Mutational analysis of a minibinder against an Alicyclobacillus YgiT-type zinc finger protein

Target, a YgiT-type zinc finger domain-containing protein from Alicyclobacillus: MRHPNTYDIAFKHRLGKEVWNVLELKARLWTHGNTEELLRRAIASYQEPIELEHSACCSRCGQPATERLDTFETNNGVTIDGVPTLVCKHCGNRSWDLLLVGKLEEMVLERPTGTKTTLDEMLTL

Starting minibinder, 83 residues: SREAERRNLIELAKGQIRRYKERLRRAIRRKNRAQIEALAEQLYELYKYLAYLEDNAASEEIARQREAFKQQILREGYEAARQ

A model of the two together, with the target as the first chain:
């Protein structure tokens, strides 16, 4: 993934004036004007249940497939539990959101083969 | 099984790239600048992931070919020693 610019000018542009003003106001109140620290705290506290798709079609055979949390093994041998996986009931084909799993693989490129982790741990700051 | 999963991921990536290209073409026709930028970034990430998967697949094939060649040399050596 192409990284955004530093959070200063480019991030302010993406958020828009109104959202950025509230961000700055909250930072003045709680992080001594440090917007980066405020964002770190906000991301660290953000948590929602992972929504699973229950009525998809298998990309291989067209039959019904459902999403479940399952184990994903990266190309460099890291095991990640709790990854949304679309599983076809008919042919057993497994598929993923490739932007998600591609990011997971990028994040663990430097971890040793045989490392075990979970999606939940990878979401934690 | 790891090799089969990699092949599956490669095929999924190729299919998804095709679908995202079509979505990009539609976004261009509609002149939706924000969607164009998002799809371009997503296509870049998919091509990067596909390249990563294909490079490892090629490396593993080369390694298998080297090992097979090594075993052939060893077999020929054993046969020569028995003569």
């Amino acid at each position: 993934m192409r990284h955004p610019n530093t959070y200063d000018i480019a991030f302010k542009h993406r958020l828009g004036k109104e959202v950025w003003n509230v961000l700055e106001l909250k930072a003045r109140l709680w992080t001594h004007g440090n917007t980066e620290e405020l964002l770190r705290r906000a991301i660290a506290s953000y948590q929602e249940p992972i929504e699973l798709e229950h009525s998809a079609c298998c990309s291989r055979c067209g039959q019904p497939a459902t999403e479940r949390l399952d184990t994903f093994e990266t190309n460099n041998g890291v095991t990640i539990d709790g990854v949304p996986t679309l599983v076809c009931k008919h042919c057993g084909n497994r598929s993923w959101d490739l932007l998600l799993v591609g990011k997971l693989e990028e994040m663990v490129l430097e971890r040793p083969t045989g490392t075990k982790t979970t999606l939940d741990e990878m979401l934690t700051l | 099984s790891r090799e089969a999963e990699r092949r599956n991921l490669i095929e999924l990536a190729k299919g998804q790239i095709r679908r995202y290209k079509e979505r990009l073409r539609r976004a261009i026709r509609r002149k939706n600048r924000a969607q164009i930028e998002a799809l371009a970034e997503q296509l870049y990430e998919l091509y990067k992931y596909l390249a990563y998967l294909e490079d490892n697949a090629a490396s593993e094939e080369i390694a298998r070919q080297r090992e097979a060649f090594k075993q052939q040399i060893l077999r020929e050596g054993y046969e020569a020693a028995r003569q």

The site on the target combined strand and loop residues, chiefly F72 to G77 and N93 to W96, with a helical surface running from L98 to E106. On helix 1 of the starting binder, R2 lay against target E73, E5 and N8 engaged target R94, and L9 and L12 packed around target W96. On helix 2, Q42 and L46 met target L99, K48 and Y49 lay farther along the target helix, and Y52 reached target N75 and L109. All structures and binding changes were computed predictions rather than measurements.

Round 1. When introduced into the starting binder, E45→Y was predicted to impair binding. E45, on helix 2, had sat near the like charge of target E106, so a neutral replacement might have relieved repulsion. The tyrosine variant could not be placed reliably on the target, however, which left the loss unexplained. The starting design remained the current lead.

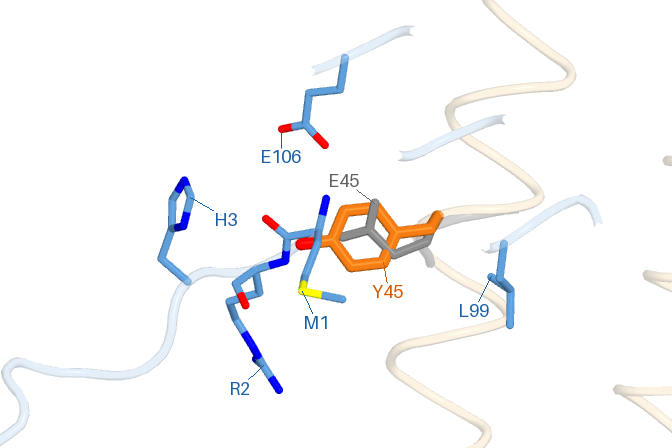
Binder E45→Y overlaid on the earlier design's pose, with the old side chain gray, the new one orange and target M1, R2, H3, L99 and E106 blue. Throughout, dashed lines are the polar contacts of just the one model drawn; the description keeps to bonds found in a majority of the models.

Round 2. The Y52→H variant was assessed next, and its modelled binding was far weaker than that of the current lead. Y52, on helix 2, had rested against target N75 and L109. With the smaller, more polar histidine, no dependable complex emerged to show why the penalty was so large. Tyrosine was retained.

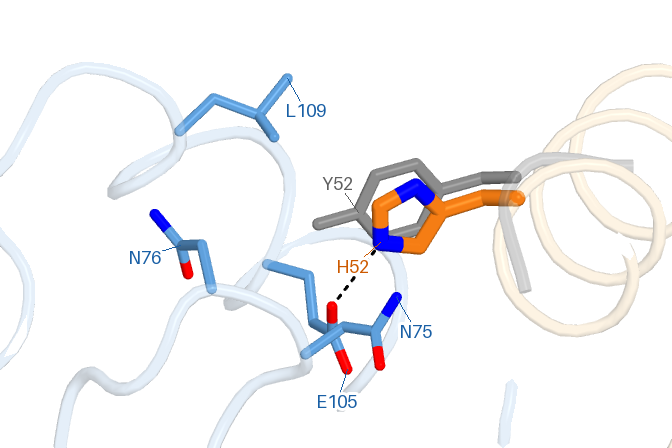
Binder Y52→H with target N75, N76, E105 and L109.

Round 3. With E45→S, the binder was expected to bind less tightly. Serine removed the charge near target E106, but the binding geometry again became uncertain. Since both a large and a small neutral residue fared worse, the glutamate may have contributed something that its contacts did not reveal, and it was kept.

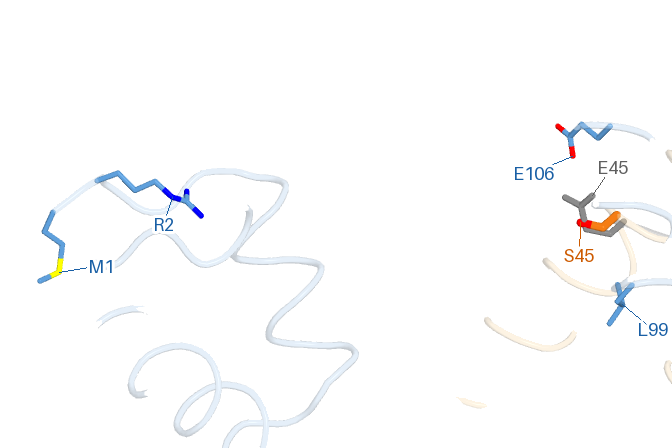
Binder E45→S with target M1, R2, L99 and E106.

Round 4. With Q16→D, predicted binding improved. Q16, on helix 1, had packed against target L98, whereas the shorter aspartate only grazed it. Elsewhere, binder E5 gained contact with target W96. A shorter side chain may have let the helix settle differently, although the contacts suggested no role for the new charge. This variant became the current lead.

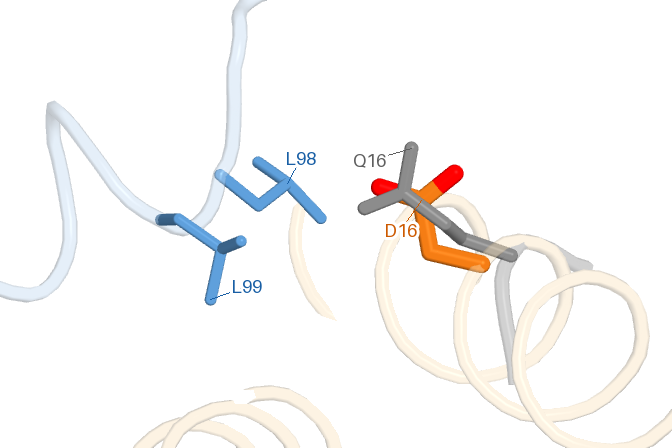
Binder Q16→D with target L98 and L99.

Round 5. In comparison to the current lead, the binder carrying K31→G showed essentially no change in computed affinity. Neither residue made a lasting target contact from this loop position, which probably explained why losing a charge and adding flexibility mattered little. The mutation was not carried forward.

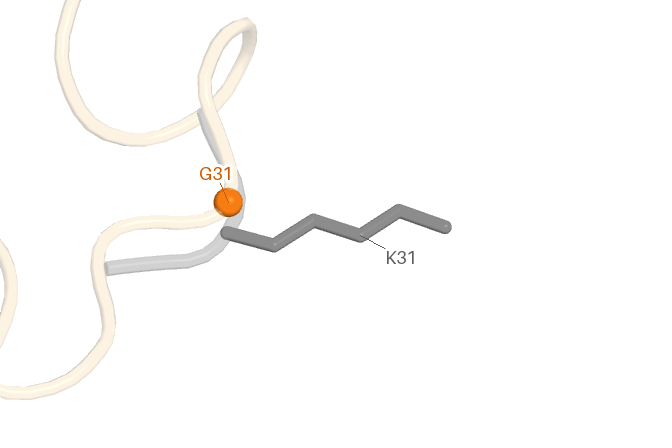
Binder K31→G, with no target residue close enough to be drawn.

Round 6. The E5→Q variant was predicted to bind the target far better. On helix 1, E5 had formed a salt bridge with target R94. Glutamine instead hydrogen-bonded to the backbone of target E73 while staying against W96, and binder R2 gained a hydrogen bond to the backbone of target N75. An amide can donate a hydrogen bond where a carboxylate cannot, which plausibly suited this strand. The mutation joined Q16→D in the current lead.

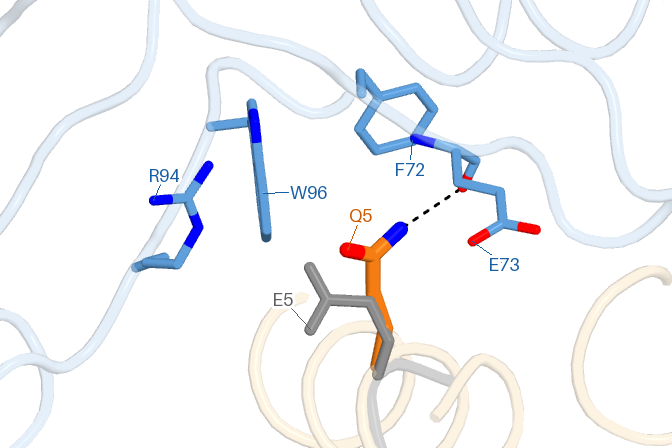
Binder E5→Q with target F72, E73, R94 and W96.

Round 7. Introducing Y49→F impaired modelled binding. Phenylalanine preserved the packing of this helix 2 residue against target L98, V101, G102 and E105, but lacked the hydroxyl that had hydrogen-bonded to E105. That bond was the likeliest source of the difference, and tyrosine stayed.

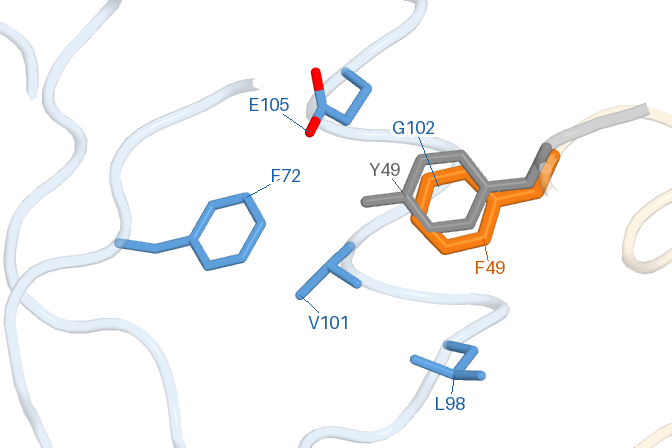
Binder Y49→F with target F72, L98, V101, G102 and E105.

Round 8. For the L53→V variant, computed binding was weaker than that of the current lead. L53, on helix 2, had packed against target N75, which valine scarcely reached, and binder Y49 lost contact with target V101. Valine is shorter, β-branched and less suited to helices, so it may have disturbed the neighbouring packing. It was not adopted.

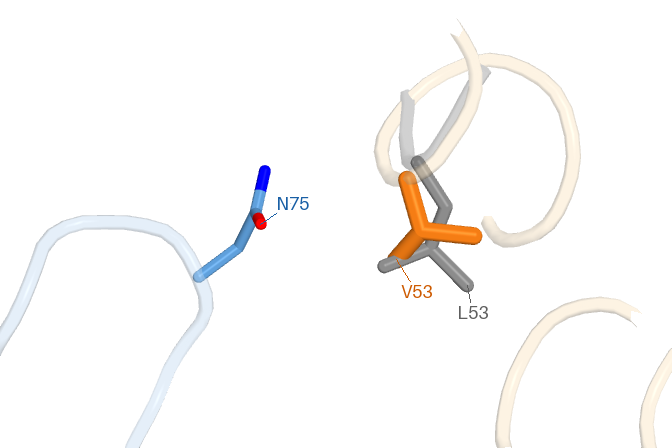
Binder L53→V with target N75.

Round 9. With N56→P, the binder was expected to bind more tightly. This helix 3 position only brushed target N75 before and after, while binder Y52 and L53 lost their packing against target E105 and N75, respectively. These contacts did not explain the gain, though proline may have stiffened the junction between helices 2 and 3. The current lead became E5→Q/Q16→D/N56→P.

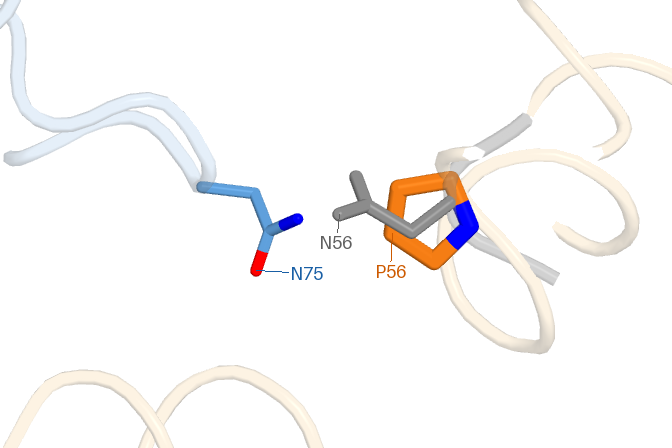
Binder N56→P with target N75.

Round 10. With Q42→V, predicted binding held about steady. Both side chains packed against target L99 from helix 2. Binder L46 gained contact with target L98, and binder Y52 with target E105, but binder Y20 left target L99 and binder R2 lost its hydrogen bond to target N75. The changes may have offset one another, and Q42 was kept.

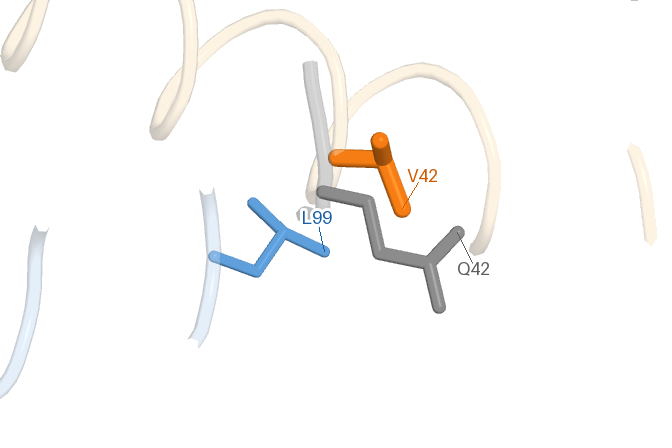
Binder Q42→V with target L99.

Round 11. Relative to the current lead, the binder carrying N8→W showed a large loss of predicted affinity. N8, on helix 1, had hydrogen-bonded to the backbone of target R94, whereas the variant had no well-defined placement. Tryptophan was probably too bulky to reproduce the close approach of a small amide, and it was rejected.

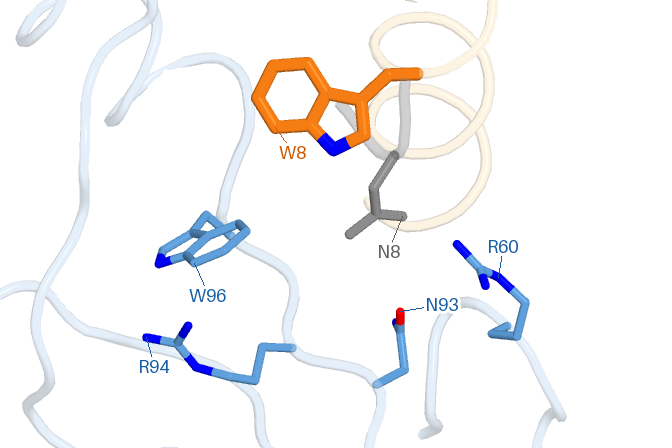
Binder N8→W with target R60, N93, R94 and W96.

Round 12. The K48→E variant was modelled as binding the target worse. K48, on helix 2, had formed a salt bridge with target E106. Glutamate made no stable target contact, and binder E45 also ceased to lie close to E106. This suggested that the charge reversal had replaced attraction with repulsion. Lysine was retained.

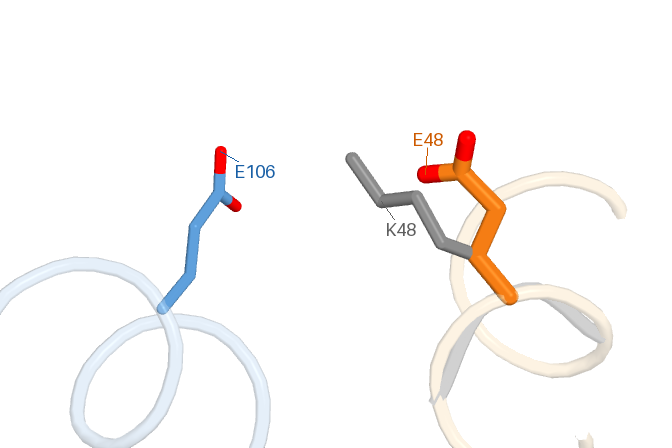
Binder K48→E with target E106.

Round 13. When introduced into the current lead, Y52→G impaired predicted binding. Packing against target N75 and L109 gave way to marginal contact with N75, and binder R2 lost contact with target G77. Glycine removes the side chain and also tends to destabilise helices, so the loss could not be assigned to packing alone. The mutation was discarded.

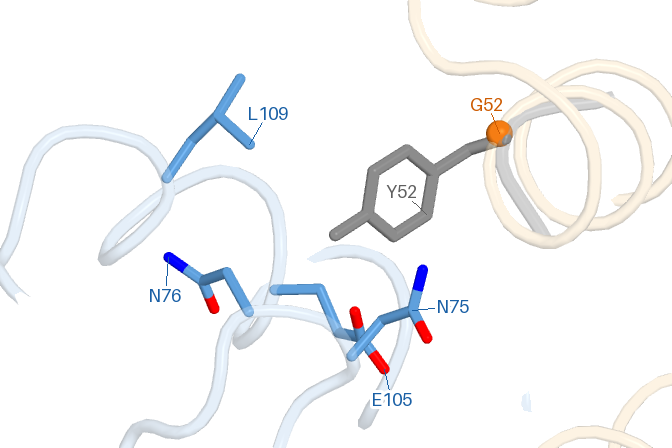
Binder Y52→G with target N75, N76, E105 and L109.

Round 14. The L46→F variant had computed binding on par with that of the current lead. On helix 2, the larger ring reached target L98 as well as L99, while binder E45 and Y52 gained contact with target L99 and E105, respectively. However, binder Y20 lost its packing against target L99, and binder R2 its hydrogen bond to target N75. The added bulk apparently redistributed contacts without net benefit, and leucine stayed.

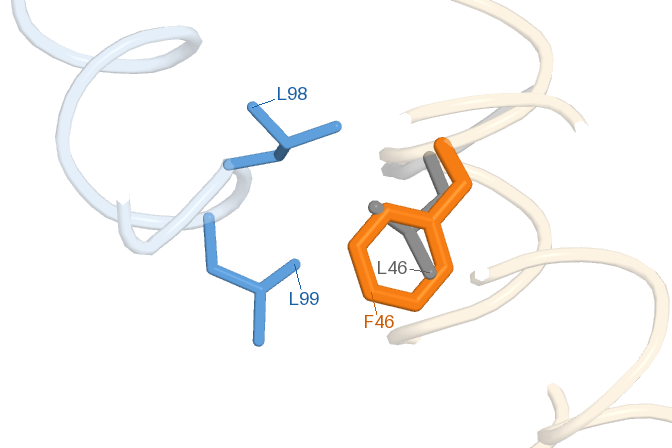
Binder L46→F with target L98 and L99.

Round 15. With Y52→S, the binder was expected to bind about as tightly as the current lead. Like glycine, serine lost target L109 and hardly met N75. Binder R2 also lost its hydrogen bond to target N75, and binder L12 its contact with target L98. The ring therefore seemed dispensable here, and glycine's penalty may have come from backbone flexibility. The histidine result, obtained in the starting design, remained unexplained. Serine was not carried forward.

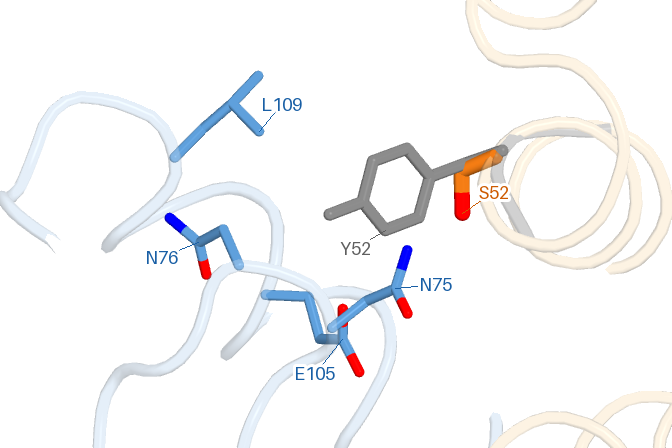
Binder Y52→S with target N75, N76, E105 and L109.

Round 16. With A13→F, modelled binding weakened. A13, on helix 1, had only skimmed target L98. Both F13 and binder D16 now packed against it, and binder Y49 added contacts with target L99 and K103. Meanwhile, binder R2 and N8 lost their hydrogen bonds to the target backbone, and binder Q5 left target W96. The ring may have levered helix 1 away from more valuable interactions, and alanine was kept.

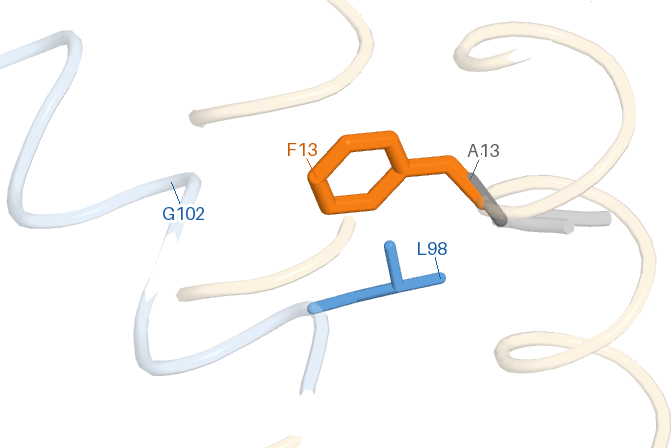
Binder A13→F with target L98 and G102.

Round 17. Compared with the current lead, the binder carrying D16→P showed a loss of computed affinity. The light contact between D16 and target L98 disappeared, as did the packing of binder L12 against that residue. Proline lacks a backbone amide hydrogen and probably distorted helix 1 at this internal position. Aspartate was retained.

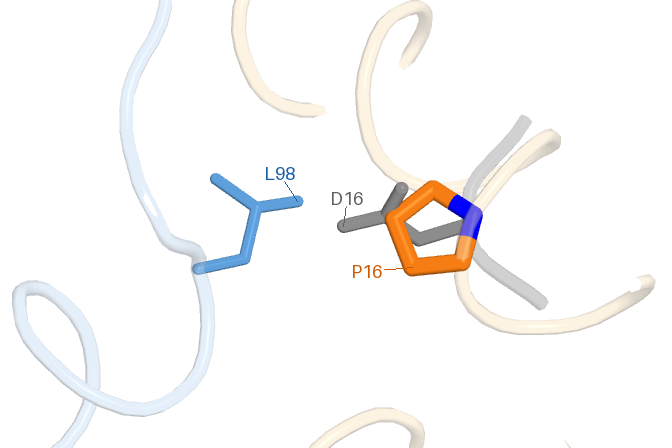
Binder D16→P with target L98.

Round 18. The R2→E variant was predicted to bind the target far worse. Near the start of helix 1, binder R2 had packed against target E73 and G77, formed a salt bridge with E73 and hydrogen-bonded to the N75 backbone. The variant yielded no trustworthy bound arrangement. Glutamate probably both forfeited these interactions and repelled E73, and it was not adopted.

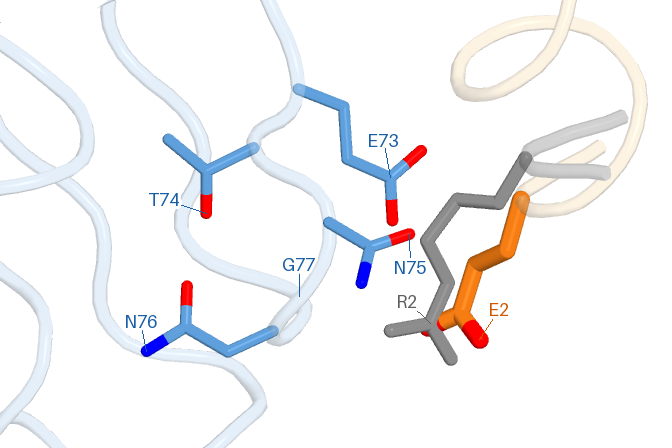
Binder R2→E overlaid on the earlier design's pose, with target E73, T74, N75, N76 and G77.

Round 19. Introducing L53→H had no appreciable effect on predicted binding. In the current lead, this helix 2 leucine made only glancing contact with target E105. Histidine packed against target N75, while binder R2 lost contact with target G77, possibly an even exchange. The current lead was unchanged.

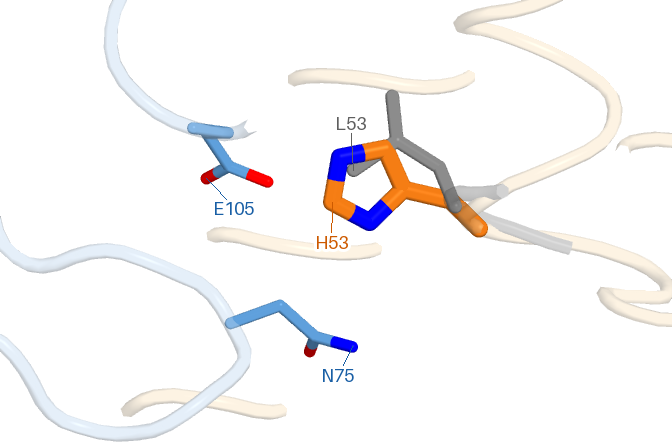
Binder L53→H with target N75 and E105.

The best design overall carried E5→Q/Q16→D/N56→P and was predicted to bind far better than the starting design, with a confidently modelled interface.

Final sequence: SREAQRRNLIELAKGDIRRYKERLRRAIRRKNRAQIEALAEQLYELYKYLAYLEDPAASEEIARQREAFKQQILREGYEAARQ

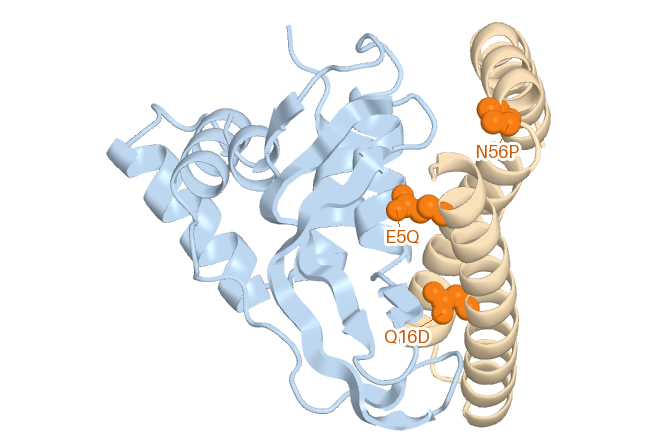
The whole final complex, with the target pale blue, the binder pale orange and the side chains that differ from the start shown as orange spheres.

Taken together, the predictions favored a binder whose helix 1 hydrogen-bonded to the target backbone. This meant arginine at position 2, which also paired with target E73, glutamine rather than glutamate at 5, and a compact asparagine at 8. Binder L9 and L12 supplied hydrophobic packing around target F72, W96 and L98, and binder Y20 met target L99, although none of the three was varied. Beside target L98, the preferred binder residues were small: alanine at 13 and aspartate at 16.

On helix 2, the predictions favored a positive charge at 48 opposite target E106 and a tyrosine at 49, whose hydroxyl reached target E105. Glutamate at 45 and, in helix 3, proline at 56 were preferred for reasons the contacts did not show. Valine at 42, phenylalanine at 46, serine at 52 and histidine at 53 were tolerated without gain. The binder changes to avoid, on these predictions, were charge reversal at 2 or 48, bulky aromatics at 8 or 13, proline at 16, tyrosine or serine at 45, loss of the hydroxyl at 49, histidine or glycine at 52, and valine at 53.